The target is a halobacterial output domain-containing protein from Natronomonas.

Target sequence: MPERDLITATDETNVVRAQYEWSSTDPSTAVIEAVSAVVEREPTKIEPLYSTIDPDALNAAIRSGSDAATTVSFPFAGRRVTVHGTGEIAVRSGTQNFE

Starting binder sequence: SISEEELVEAFLELMRENGIETNEAARRIAEAVAKELMEENLSDEEKKEKVKEYMRWLFGVNV

Predicted complex (target, then binder):
Amino acid sequence: MPERDLITATDETNVVRAQYEWSSTDPSTAVIEAVSAVVEREPTKIEPLYSTIDPDALNAAIRSGSDAATTVSFPFAGRRVTVHGTGEIAVRSGTQNFE
Amino acid sequence: SISEEELVEAFLELMRENGIETNEAARRIAEAVAKELMEENLSDEEKKEKVKEYMRWLFGVNV
């Protein structure tokens, strides 16, 4: 009874979205929490956030220069993460196969 | 020896000292750090130092 499937999807079908309030949660904290949930790993078991984006720069970009249209997108933990000025974090959780 | 709860509070205090909001999301992260440290064979001094290392590792702050 094998349940091991090869995941060969090559599109953007798996996007997990989480909603935060930037007035009460730092975007950097939110990214760590949201990605931890998506990859199902403890925060201590994923790569450091600063290896891909400066957490202070992320927080500043979302809080100081933002209106509803502001977005910041970067790779983290093998996922594409997009942080919206509106309070949403989108994490693409699909496999990368081609392109 | 230092307890898991003491490690959680130490991490949260470092967050507060660096202007990081200590809400439920922050506490969940602090708890993950503390749990990891309690599972390792570390002295109390090593655990205290590792709290700082995890703070730098996760948030990129100088502590």

All structures and outcomes here are computed, and none has been checked by experiment.

## Serine at 32

With serine in place of the binder's Ala32, predicted affinity is about the same. The alanine, on helix 2, rests against the target's Pro43. Serine keeps that contact and adds a hydrogen bond to target Glu42, without apparent benefit. The starting design remains the baseline, the best design so far.

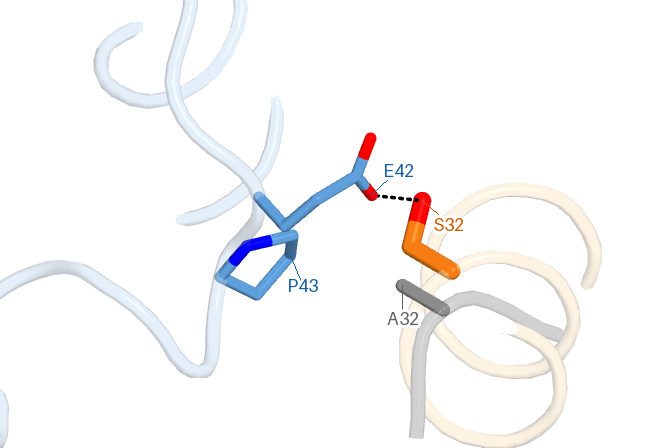
Serine in place of Ala32 beside target Glu42 and Pro43, with the old side chain gray, the new one orange and target residues blue. These views use one predicted model apiece and draw its polar contacts as dashes; the discussion ignores those that don't recur across predictions.

## Glutamine at 32

Glutamine in place of the binder's Ala32 is predicted to be highly damaging. The variant has no reliable docked position, so its contacts cannot be read. The space beside target Pro43 probably suits only a short side chain. Alanine stays.

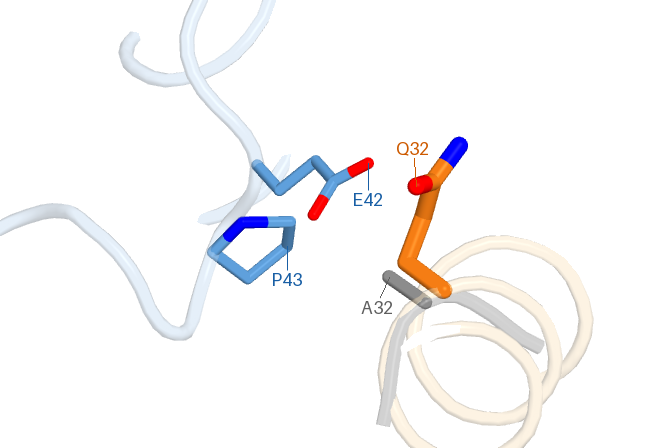
Glutamine in place of Ala32, with target Glu42 and Pro43.

## Positions 25, 29 and 59

This variant puts tyrosine in place of the binder's Ala25, glutamine in place of Ile29 and valine in place of Phe59. Predicted binding is far weaker, with no dependable pose. In the baseline, Ala25 only grazes the target, while Ile29 meets target Ile32 and Pro43, and Phe59 meets Thr29 and Ile32. Disturbing this largely nonpolar contact is a plausible cause, but no single swap can be blamed. All three are dropped.

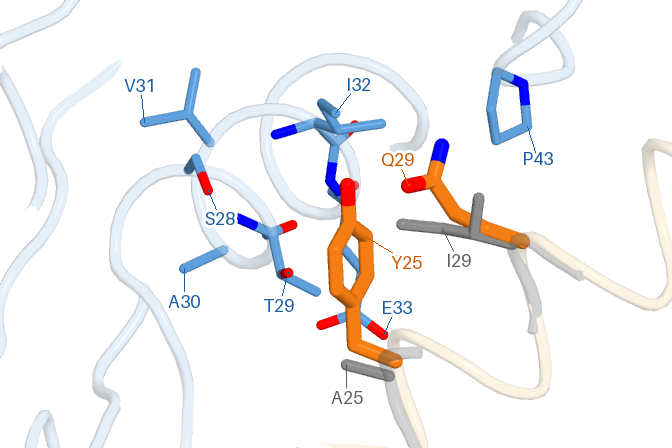
Tyrosine in place of Ala25 and glutamine in place of Ile29, overlaid on the earlier pose near target Thr29, Ile32, Glu33 and Pro43.

## Threonine at 25

Threonine in place of the binder's Ala25 is predicted to be tolerated. Where alanine skims the target's Thr29 and Glu33, the slightly larger threonine settles against both and reaches its Thr25. The extra contact brings no clear gain, and the baseline stands.

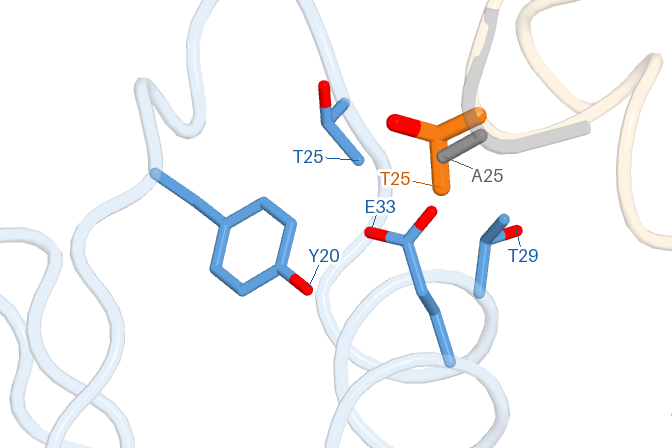
Threonine in place of Ala25, with target Tyr20, Thr25, Thr29 and Glu33.

## Tyrosine at 33

With tyrosine in place of the binder's Val33, the modelled interface deteriorates sharply. Valine lies against target Thr44, whereas the variant cannot be placed with confidence. A large ring may crowd this part of helix 2. Valine is retained.

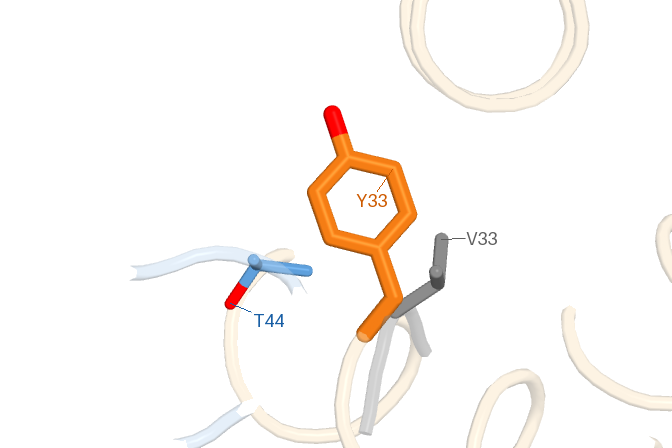
Tyrosine in place of Val33, overlaid on the earlier pose beside target Thr44.

## Glutamine at 23

Glutamine in place of the binder's Asn23 lowers predicted affinity. This loop asparagine hydrogen-bonds to target Thr25 and the backbone of Ser24, while the longer glutamine merely leans on Ser24. Elsewhere, binder Glu36 gains a hydrogen bond to target Thr44, and binder Trp57 loses contact with Thr44 and Ile46. The cost may therefore arise outside the loop. The swap is discarded.

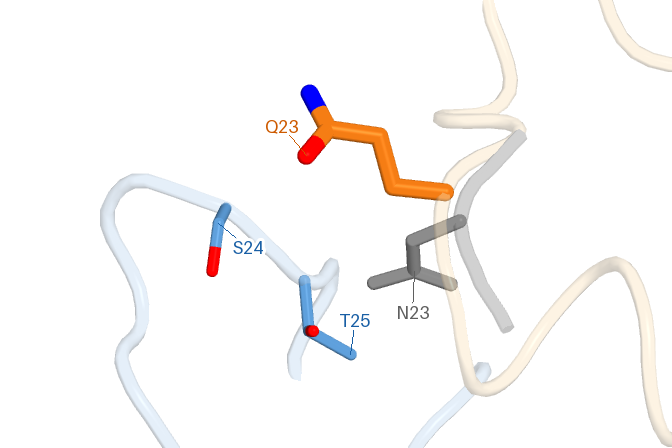
Glutamine in place of Asn23, with target Ser24 and Thr25.

## Lysine at 21

Lysine in place of the binder's Glu21 is predicted to be advantageous. The loop glutamate touches target Ser24 and uses its backbone to hydrogen-bond to Asp26. Lysine preserves that bond, lies along the target from Ser23 to Asp26, and forms a salt bridge with Asp26. Offering this acidic residue a positive partner likely outweighs the nearby like charge of target Arg63. This variant becomes the baseline.

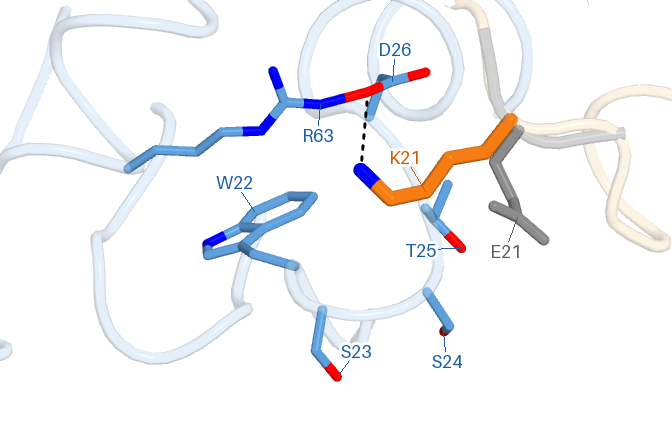
Lysine in place of Glu21, with target Trp22 through Asp26 and Arg63.

## Glutamate at 59

Predicted binding is much weaker with glutamate in place of the binder's Phe59, and no credible pose emerges. The phenylalanine, on helix 3, originally covers target Thr29 and Ile32. A carboxylate is costly to remove from water and probably a poor partner for that surface. Phenylalanine stays.

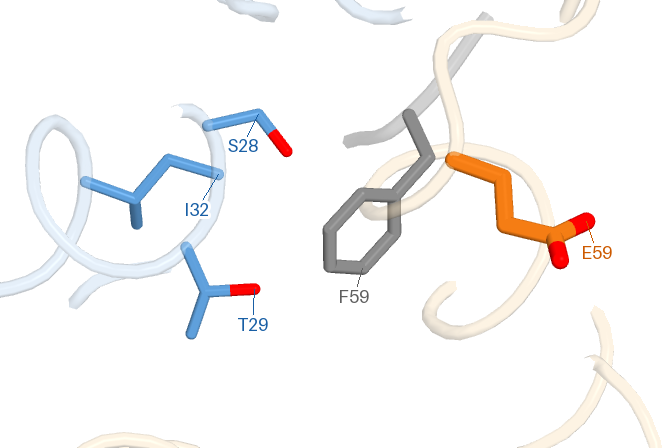
Glutamate in place of Phe59, with target Ser28, Thr29 and Ile32.

## Positions 23, 54 and 58

Tyrosine in place of the binder's Asn23, leucine in place of Tyr54 and tyrosine in place of Leu58 are together predicted to be very damaging. The variant's placement is uncertain. The swaps alter the loop that bonds to target Ser24 and Thr25, the ring on Thr44, and the leucine against Ile32 and Pro43. Their effects cannot be separated, and none is kept.

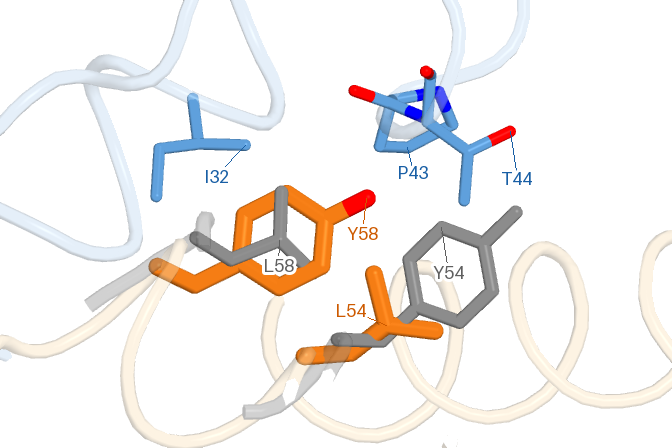
Tyrosine in place of Leu58 and leucine in place of Tyr54, with target Ile32, Pro43 and Thr44.

## Positions 54, 56 and 58

Here the binder has glutamate in place of Tyr54, methionine in place of Arg56 and tyrosine in place of Leu58. Predicted affinity is far lower, again without a trustworthy pose. Arg56 only brushes target Tyr50, so the firmer contacts of Tyr54 with target Thr44 and Leu58 with target Ile32 and Pro43 seem likelier to matter, though none is tested alone here. The baseline holds.

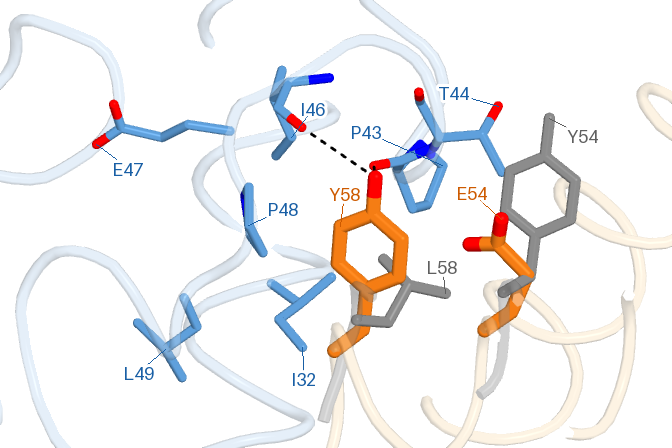
Tyrosine in place of Leu58 and glutamate in place of Tyr54, with target Ile32, Pro43, Thr44 and Ile46 through Leu49.

## Lysine at 23

The modelled interface improves with lysine in place of the binder's Asn23. Lysine gives up the hydrogen bonds to target Ser24 and Thr25 and hardly reaches Ser24. Binder Glu36 and Trp57 gain hydrogen bonds to target Thr44 and the Ile46 backbone, while helix 2 loses some packing. These contacts do not clearly explain the gain, but they suggest that asparagine's bonds are dispensable. Lys23 joins the baseline.

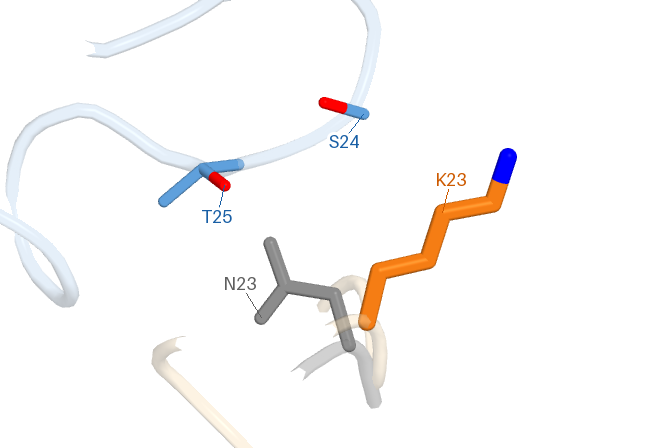
Lysine in place of Asn23, with target Ser24 and Thr25.

## Tyrosine at 58

On its own, tyrosine in place of the binder's Leu58 makes predicted binding far weaker. Leucine sits against target Ile32 and Pro43, while the variant finds no convincing pose. The ring seems poorly accommodated in this particular sequence, and the swap is dropped.

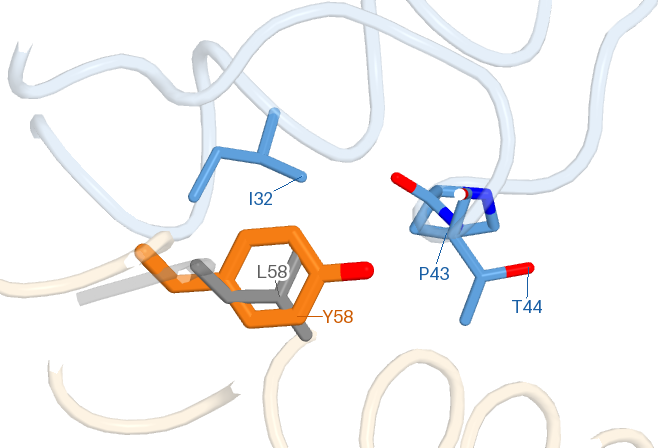
Tyrosine in place of Leu58, with target Ile32, Pro43 and Thr44.

## Glutamine at 58

Glutamine in place of the binder's Leu58 raises predicted affinity. It keeps contact with target Ile32, trades Pro43 for Pro48 and hydrogen-bonds to the Leu49 backbone, while its own backbone pairs with that of Tyr50. Binder Ala25, Ala26 and Ile29 also settle onto target Thr29, although Trp57 loses its bond to Ile46. A side chain that both packs and satisfies exposed backbone appears to suit this site. Gln58 is carried forward.

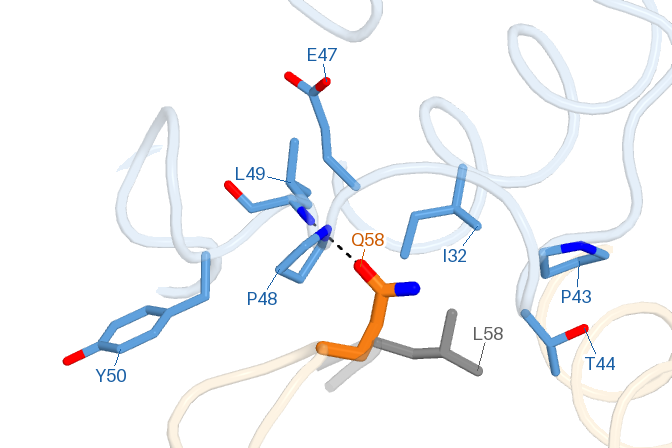
Glutamine in place of Leu58, with target Ile32, Pro43, Thr44 and Glu47 through Tyr50.

## Serine at 26

Serine in place of the binder's Ala26 is predicted to be severely damaging. Alanine's methyl group presses on target Thr29, which serine scarcely touches. Serine is more polar and less favorable in a helix, which may contribute, but the small contact change hardly accounts for so large an effect. Alanine stays.

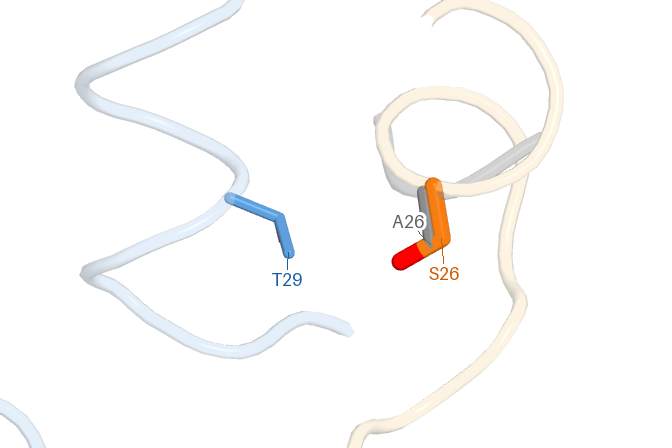
Serine in place of Ala26, with target Thr29.

## Positions 23, 32 and 58

With asparagine in place of the binder's Lys23, serine in place of Ala32 and tyrosine in place of Gln58, predicted binding is stronger. Asn23 restores the hydrogen bonds to target Ser24 and Thr25, and Ser32 bonds to Glu42 while resting on Pro43. Tyr58 gives up glutamine's links to target Pro48 through Tyr50, instead packing against Ile32 and Pro43 and hydrogen-bonding to the backbone of Pro43 and Thr44. Binder Arg56 and Trp57 now bond to target Tyr50, while Ala25 and Ala26 loosen their contacts.

No swap can take sole credit. Tyr58 was predicted to be damaging alongside Lys23 and Ala32, so its effect appears to depend on the rest of the binder. All three swaps enter the baseline.

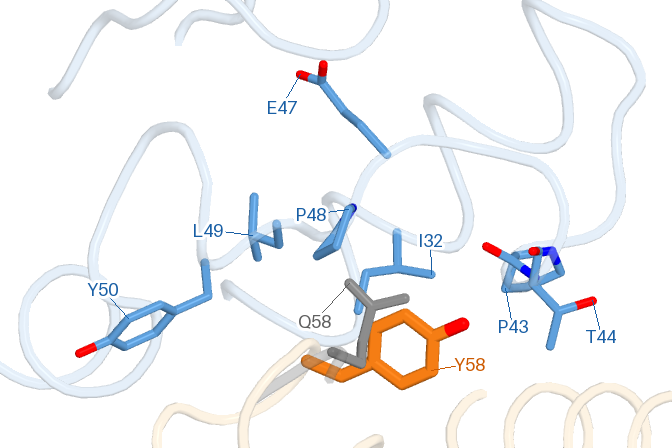
Tyrosine in place of Gln58, with target Ile32, Pro43, Thr44 and Glu47 through Tyr50.

## Tyrosine at 32

The modelled interface deteriorates greatly with tyrosine in place of the binder's Ser32. The ring lies against target Glu42 and Pro43 but loses serine's hydrogen bond. Binder Glu36 ends up near the like-charged Glu42, and although Phe59 gains contact with target Thr29, Arg56 lets go of Tyr50 and Lys21 loses packing on Asp26. As with glutamine here, bulk is the likely problem. Serine stays.

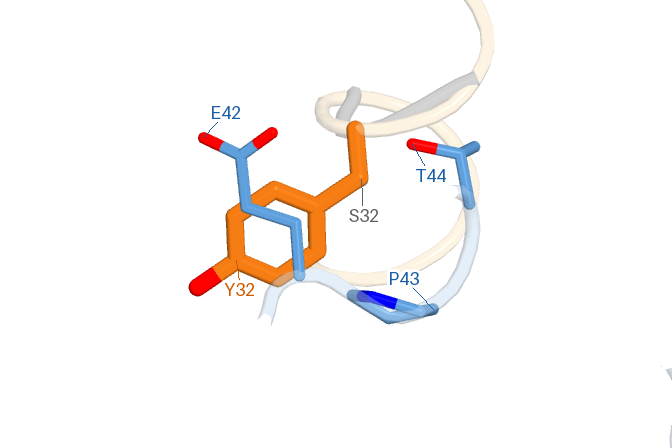
Tyrosine in place of Ser32, with target Glu42, Pro43 and Thr44.

## What the predictions favor

The best design overall has Lys21, Ser32 and Tyr58 as its changes from the start. Its pose is modelled with confidence, and its predicted binding is far stronger than the starting design's.

Final binder sequence: SISEEELVEAFLELMRENGIKTNEAARRIAESVAKELMEENLSDEEKKEKVKEYMRWYFGVNV

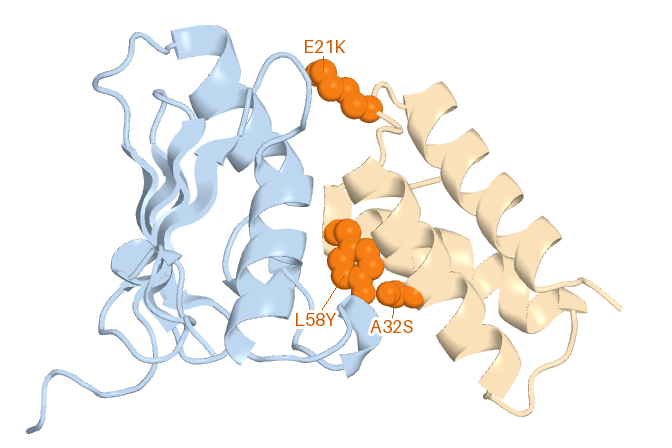
The final complex, with the target pale blue, the binder pale orange and side chains that differ from the start as orange spheres.

At the target's Ser23 to Asp26 loop, the predictions favor lysine at binder position 21 and accept asparagine or lysine at 23 over glutamine. Around target Thr29, Ile32 and Pro43, they favor designs retaining binder Ala26, Ile29 and Phe59, with a small alanine or serine at 32. Position 58 appears best served by packing combined with hydrogen bonds to target backbone, from glutamine or, in a suitable context, tyrosine.

The final model also relies on binder Arg28 and Glu36 for salt bridges to target Glu33 and Lys45, on Tyr54 against Thr44, and on Arg56 and Trp57 along Pro48 to Tyr50, though none of these was varied alone. The predictions argue against bulk at binder positions 32 and 33, serine at 26 and a negative charge at 59.